Side-chain changes in a minibinder designed against a phage regulatory CII family protein

Target sequence, from an unclassified Methylophilus: MELTALLQQLVAEIPHGLEIALAAINATRANKMSAQVLNNKLNPYYPADQLNESQTEAIIRVHNLYLQVSQFYASKANAVVFVLPAVSENRINVSEAFMDITRELGEACADYQTAYGDKQITRKEFKKIARGFDDVVSSVARAKAIVEAGVK

Starting binder, 90 residues: SRRRRRELFIIMLEFFEVFLEALAAIVIAARSGDPEGLARSLRRLFEFPKDFRFAFSAFVRVISSDDDDDDDDDIEYLRRRLRRVRRRLR

Predicted starting complex, target first:
Amino acid sequence: MELTALLQQLVAEIPHGLEIALAAINATRANKMSAQVLNNKLNPYYPADQLNESQTEAIIRVHNLYLQVSQFYASKANAVVFVLPAVSENRINVSEAFMDITRELGEACADYQTAYGDKQITRKEFKKIARGFDDVVSSVARAKAIVEAGVK
Amino acid sequence: SRRRRRELFIIMLEFFEVFLEALAAIVIAARSGDPEGLARSLRRLFEFPKDFRFAFSAFVRVISSDDDDDDDDDIEYLRRRLRRVRRRLR
């Protein structure tokens, strides 16, 4: 899947997504782009008319899609991304962080056991399992950041 | 001592790193729709959790204490467990 296809999907899921993206692109253009032209540029099967770098950035910025785009590229690199926790921690709450890991892991494992029960894992079940373990990754990353802050 | 407590925190961060690597493999396999890869990566994770839970319990005990002697014993023990965990993941 290409970045253009991801952006098309994400923009389509946002209320007034194309309209808002078009306004962001046109904010700095003397010659205004039409909605039809932007729709064509978002169509991955229309390669003659592609987004340039500034147009792509405007779409990502106006809809705050940085995490989703980062996850897309991390997948290609066999990596994961997570949102960094707040930098300033007044005290270490390691026990709460570990309880969060335990809870998230239990939930993700339950999703896997339910899906594996009939020996066939559907596309929807794979997606749910992936999201569940993404949540575990985030909880572990949060715990790691708390421990890192305690090193100081 | 402050140096010994810092070493303990670094060891625990290494345990978290190994944990994240195991979890990343699971996420990647699930995103790929690879049932054999998902089962394999989960199996590797489940060989790991008792070592991780033990290391965490020791870590919490040490950070709740001001006794430097406990730090030395816990550091040595955690290093042995970390080496075992890394060998098991190969």
């Amino acid at each position: 899947m290409e970045l253009t296809a991801l952006l098309q999907q994400l923009v389509a899921e946002i209320p007034h997504g194309l309209e808002i993206a078009l306004a962001a692109i046109n904010a700095t253009r003397a010659n205004k782009m039409s909605a039809q032209v932007l729709n064509n540029k978002l169509n991955p099967y229309y390669p003659a008319d592609q987004l340039n770098e500034s147009q792509t950035e405007a779409i990502i910025r106006v809809h705050n899609l940085y995490l989703q785009v980062s996850q897309f590229y991390a997948s290609k690199a066999n990596a994961v991304v997570f949102v960094l926790p707040a930098v300033s921690e007044n005290r270490i709450n390691v026990s709460e962080a570990f309880m969060d890991i335990t809870r998230e892991l239990g939930e993700a494992c339950a999703d896997y056991q339910t899906a594996y029960g009939d020996k066939q894992i559907t596309r929807k079940e794979f997606k749910k399992i992936a999201r569940g373990f993404d949540d575990v990754v985030s909880s572990v990353a949060r715990a790691k950041a708390i421990v890192e802050a305690g090193v100081k | 001592s402050r140096r010994r407590r810092r070493e303990l925190f670094i060891i625990m961060l290494e345990f978290f790193e190994v944990f994240l690597e195991a979890l990343a493999a699971i996420v990647i396999a699930a995103r790929s729709g690879d049932p054999e890869g998902l089962a394999r990566s989960l199996r590797r994770l489940f060989e790991f959790p008792k070592d991780f839970r033990f290391a965490f319990s020791a870590f919490v005990r040490v950070i709740s204490s001001d006794d430097d002697d406990d730090d030395d014993d816990d550091i040595e023990y955690l290093r042995r467990r970390l080496r075992r965990v890394r060998r098991r993941l190969r």

The site is a largely helical, hydrophobic surface of the target, including F98, L105, Y112, F126, F133, V140 and V147, with charged D134, K144 and E148 alongside. Two binder helices lie against it. All complexes are modeled, so structures and binding outcomes alike are predictions, not measurements. Each round changes the parent sequence, meaning the best design so far.

Round 1 makes F16D in the first helix, where the phenylalanine rests against target F98, V140, A143, K144 and V147. Introduced into this binder, F16D is predicted to be a large setback for binding. No reliable complex emerges, probably because a short, charged side chain cannot fill this hydrophobic patch and is costly to bury.

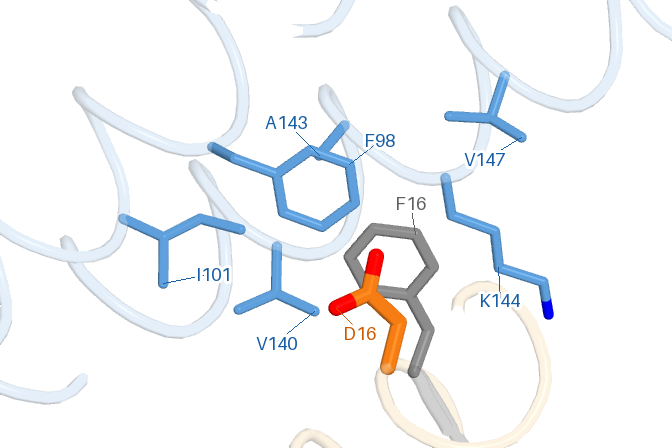
F16D near target F98, V140, A143, K144 and V147, with the old side chain gray, the new one orange and target residues blue. Dashes in these pictures mark polar contacts in a single prediction; the text goes by what most predictions agree on, which may be fewer bonds.

Round 2 pairs L13Q with L38M. Binder L13 touches target K144, V147 and E148, while L38, in the second helix, meets target Y112, F126 and I129. The variant is predicted to be a far weaker binder than the parent and has no dependable placement. Glutamine's polarity or methionine's different shape could be responsible.

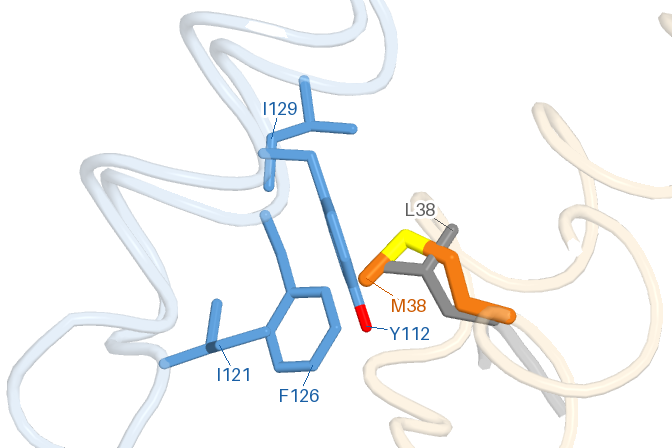
L38M with target Y112, I121, F126 and I129.

Round 3 combines I28R and F56A, whose original side chains touch target N78 and F98, respectively. Next to the parent, the variant is expected to bind about equally well. The arginine hydrogen-bonds to N78, and the alanine still reaches F98. Binder V60 also meets F98, perhaps making up for the missing ring, while the binder loses its L13 contact with target K144 and its V27 contact with target V80.

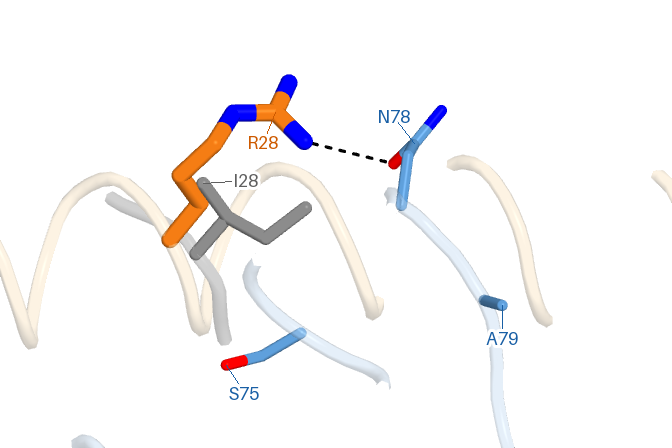
I28R with target S75, N78 and A79.

Round 4 introduces F9R and V60F. Binder F9 lies against target V147, G150 and V151, and V60 only grazes target S95. Against the target, the variant is predicted to perform better than the parent, and both changes are carried forward. R9 retains the ring's contacts and adds a salt bridge to target E89, while F60 settles against S95. The charge pair, the fuller packing or both may explain the gain.

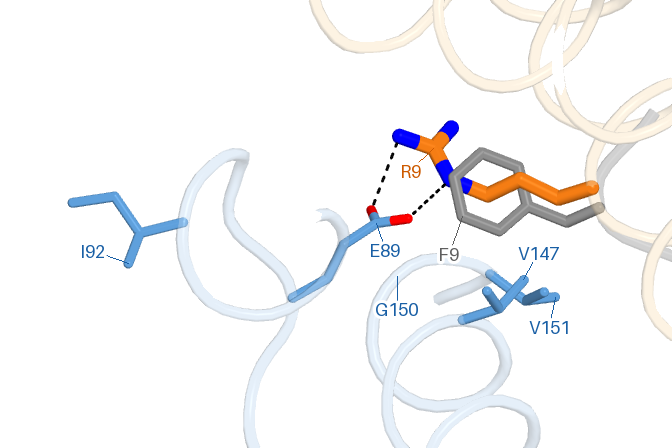
F9R with target E89, V147, G150 and V151.

Round 5 makes I26A and L45I. Binder I26 contacts target F133, and L45 just brushes target L105. Together, the changes are a predicted setback for binding. A26 still touches F133 and I45 sits more closely on L105, but binder F19 loses target I101. Alanine may cover the aromatic ring less well, or beta-branched isoleucine may shift the helix packing.

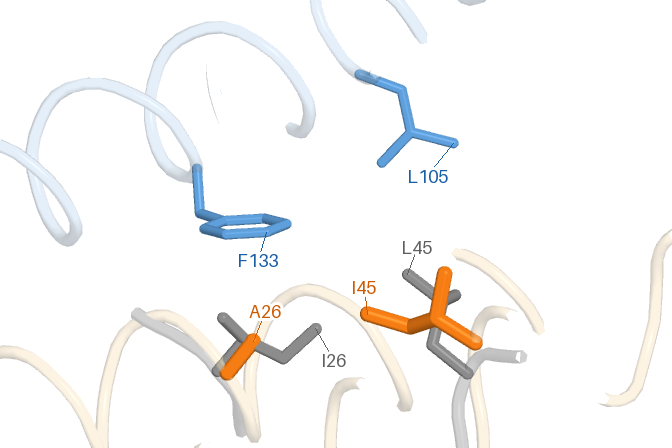
I26A and L45I with target L105 and F133.

Round 6 tests L13I, at the leucine touching target K144, V147 and E148. The variant is essentially no different from the parent in predicted binding. Isoleucine keeps these partners, as suits a hydrophobic residue of equal size. Nearby, binder F16 loses target V147, and binder E17 approaches the like-charged target E148.

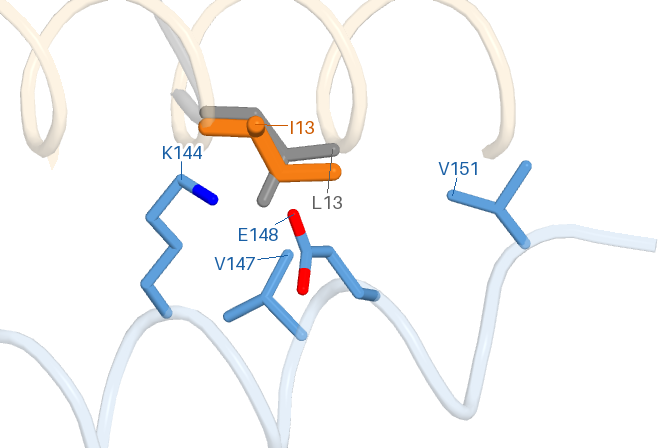
L13I with target K144, V147, E148 and V151.

Round 7 shortens the glutamate lying against target K144, through E17D. Next to the parent, the variant binds about as well in the prediction. Aspartate forms a salt bridge with K144, which may add little because water competes for both charges.

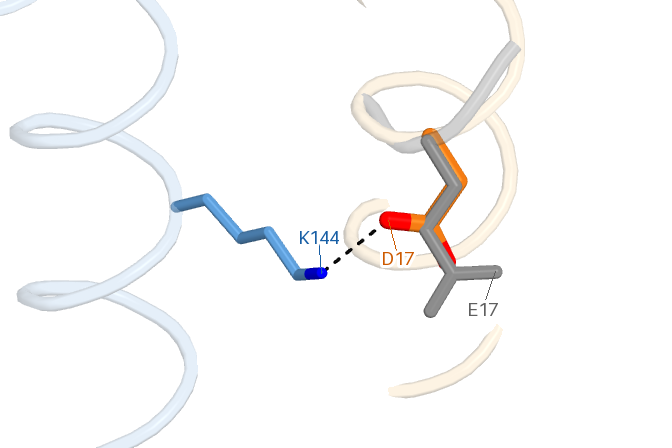
E17D with target K144.

Round 8 makes F19L, replacing a ring that contacts target I101 and V140. The variant is expected to perform on par with the parent. Leucine keeps V140 but loses I101, suggesting that this longer reach is dispensable.

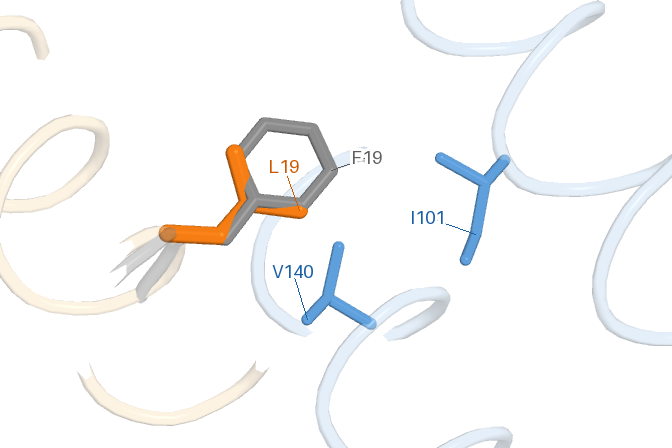
F19L with target I101 and V140.

Round 9 introduces P49I in the second helix, where the proline has no stable target contact. The change is a predicted improvement for binding and is carried forward. I49 only skims target L105, while binder R9 loses target V147 and binder F59 loses target V94, so contacts do not explain the gain. Replacing proline restores a backbone hydrogen-bond donor and may steady the helix.

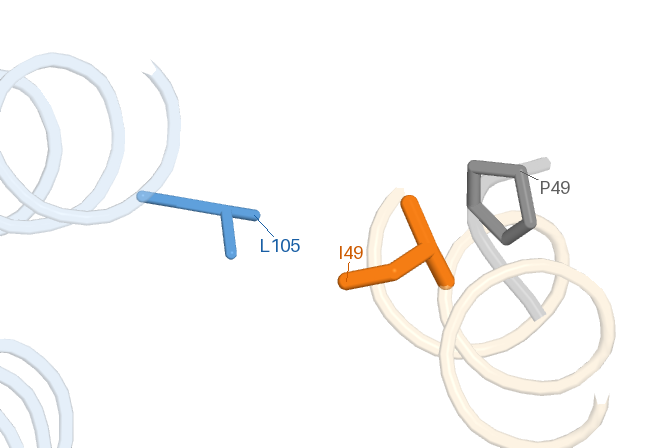
P49I with target L105.

Round 10 pairs L42M with D68P. Binder L42 contacts target Y112 and F133, whereas D68 sits in a loop with no lasting target contact. In modeled binding, the variant is about the same as the parent. Methionine keeps both aromatic partners, plausibly because it is flexible and hydrophobic, and P68 stays clear. Binder R6 and R31 gain hydrogen bonds to the backbone of target V151 and Q71, respectively, while R9 loses target G150.

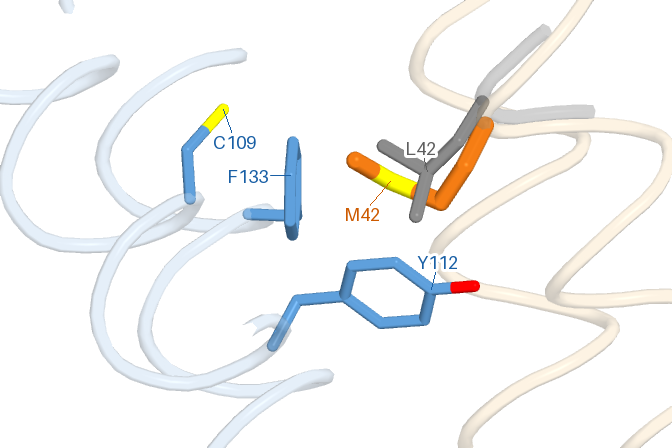
L42M with target C109, Y112 and F133.

Round 11 makes L38D, at the leucine seated against target Y112, F126 and I129. Next to the parent, the variant is predicted to bind far worse. It adopts no convincing bound arrangement, probably because this nonpolar cluster offers little compensation for burying a carboxylate.

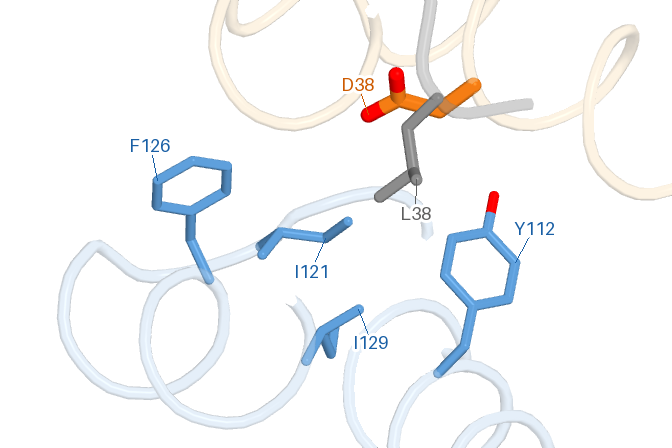
L38D with target Y112, I121, F126 and I129.

Round 12 tests F56S, removing a ring that in this parent touches target V94 and F98. Its predicted performance is on par with the parent's. Serine retains only F98, but binder M12 and F16 also move onto F98, and binder F59 regains V94. As in round 3, neighbors appear to cover for the smaller side chain.

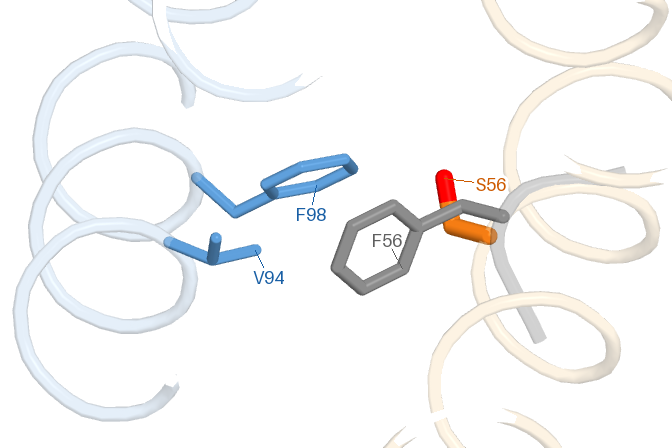
F56S with target V94 and F98.

Round 13 makes D70E, at a loop position without a persistent target contact. The change is computed to be roughly neutral for binding. Glutamate preserves the charge and also stays off the target, so little effect is unsurprising. Elsewhere, binder L20 gains target A141 and binder F52 loses target F98.

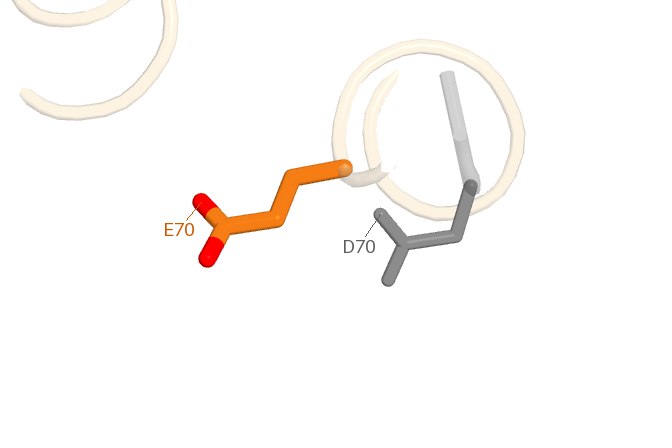
D70E, with no target residue near enough to be drawn.

Round 14 combines I28A, at the contact with target N78, and L42M, against target Y112 and F133. The variant is predicted to be about as strong a binder as the parent. A28 loses its contact and M42 again keeps both rings, while binder R9 and F59 pick up target E89 and V94, respectively. With round 3, this suggests that position 28 contributes little.

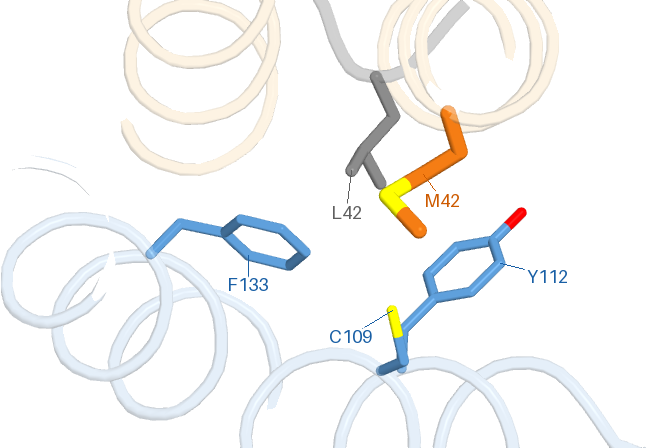
L42M with target C109, Y112 and F133.

Round 15 introduces L38W and F59V. Binder L38 meets target Y112, F126 and I129, and F59 meets target V147. The variant is expected to bind far worse than the parent and yields no trustworthy complex. Tryptophan may be too bulky for the cluster, or valine too short to reach V147; the pairing leaves this open.

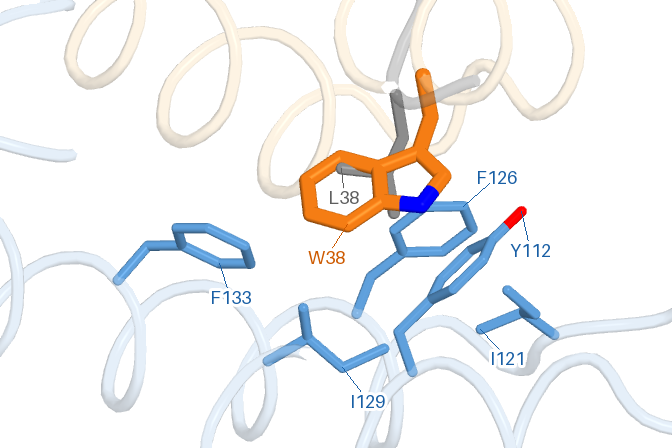
L38W with target Y112, I121, F126, I129 and F133.

Round 16 makes A30G and P35S. Binder A30 sits against target I129 and A130, and P35 against target F126. In the prediction, the variant performs worse than the parent. G30 only brushes F126 and A130, and S35 scarcely reaches target I121 and F126, although binder R9 gains a hydrogen bond to the backbone of target G150. Looser nonpolar packing and added flexibility are plausible causes, and neither change is isolated.

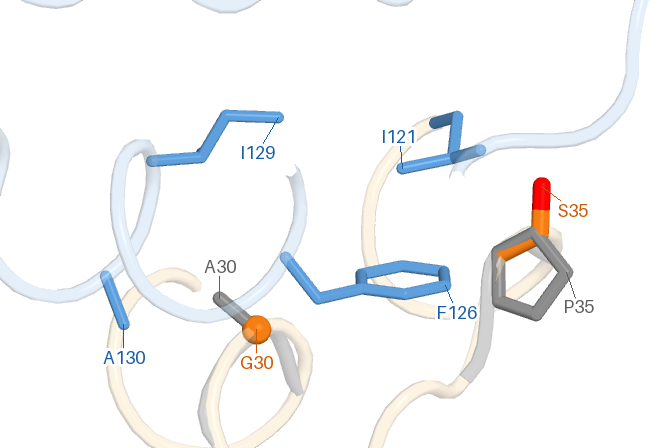
A30G and P35S with target I121, F126, I129 and A130.

Round 17 tests L38A, again at the contact with target Y112, F126 and I129. The change is a predicted setback for binding, though milder than L38D. Alanine keeps only a glancing contact with Y112, while binder L20 gains target A141. Leaving the cluster underfilled seems to cost less than placing a charge in it.

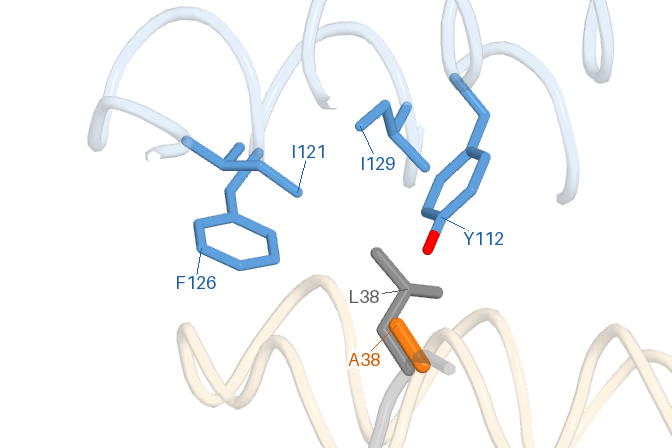
L38A with target Y112, I121, F126 and I129.

The best design overall comes from round 9 and carries F9R, P49I and V60F. It is predicted to bind far better than the starting design, with a confidently modeled interface, although the R9 salt bridge of round 4 is not evident in the final complex.

Final sequence: SRRRRRELRIIMLEFFEVFLEALAAIVIAARSGDPEGLARSLRRLFEFIKDFRFAFSAFFRVISSDDDDDDDDDIEYLRRRLRRVRRRLR

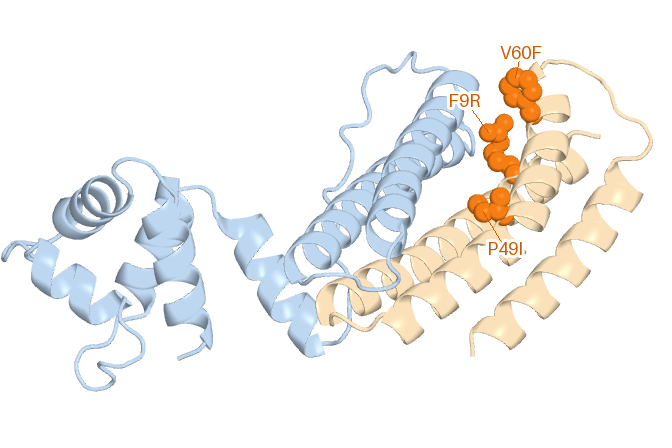
The whole final complex, with the target pale blue, the binder pale orange and side chains that differ from the start as orange spheres.

For this target, the predictions favor a long hydrophobic face with well-fitted anchors. The clearest are binder F16, against target V140, A143 and V147, and binder L38, against target Y112, F126 and I129. Every variant replacing L38 fares worse, though only aspartate and alanine are tested alone. Between the anchors, binder L20, L23 and V27 cover target F133, V137 and V140, and binder R31 pairs with target D134, but these positions are untested.

The predictions also favor isoleucine over proline at binder position 49, and R9 together with F60. They tolerate similar hydrophobic residues at 13, 19 and 42, either acidic residue at 17, and considerable variety at 28 and 56. They disfavor burying aspartate at either anchor, shrinking L38, loosening the A30 and P35 contacts together, and combining I26A with L45I. An added salt bridge or hydrogen bond does not by itself ensure better predicted binding.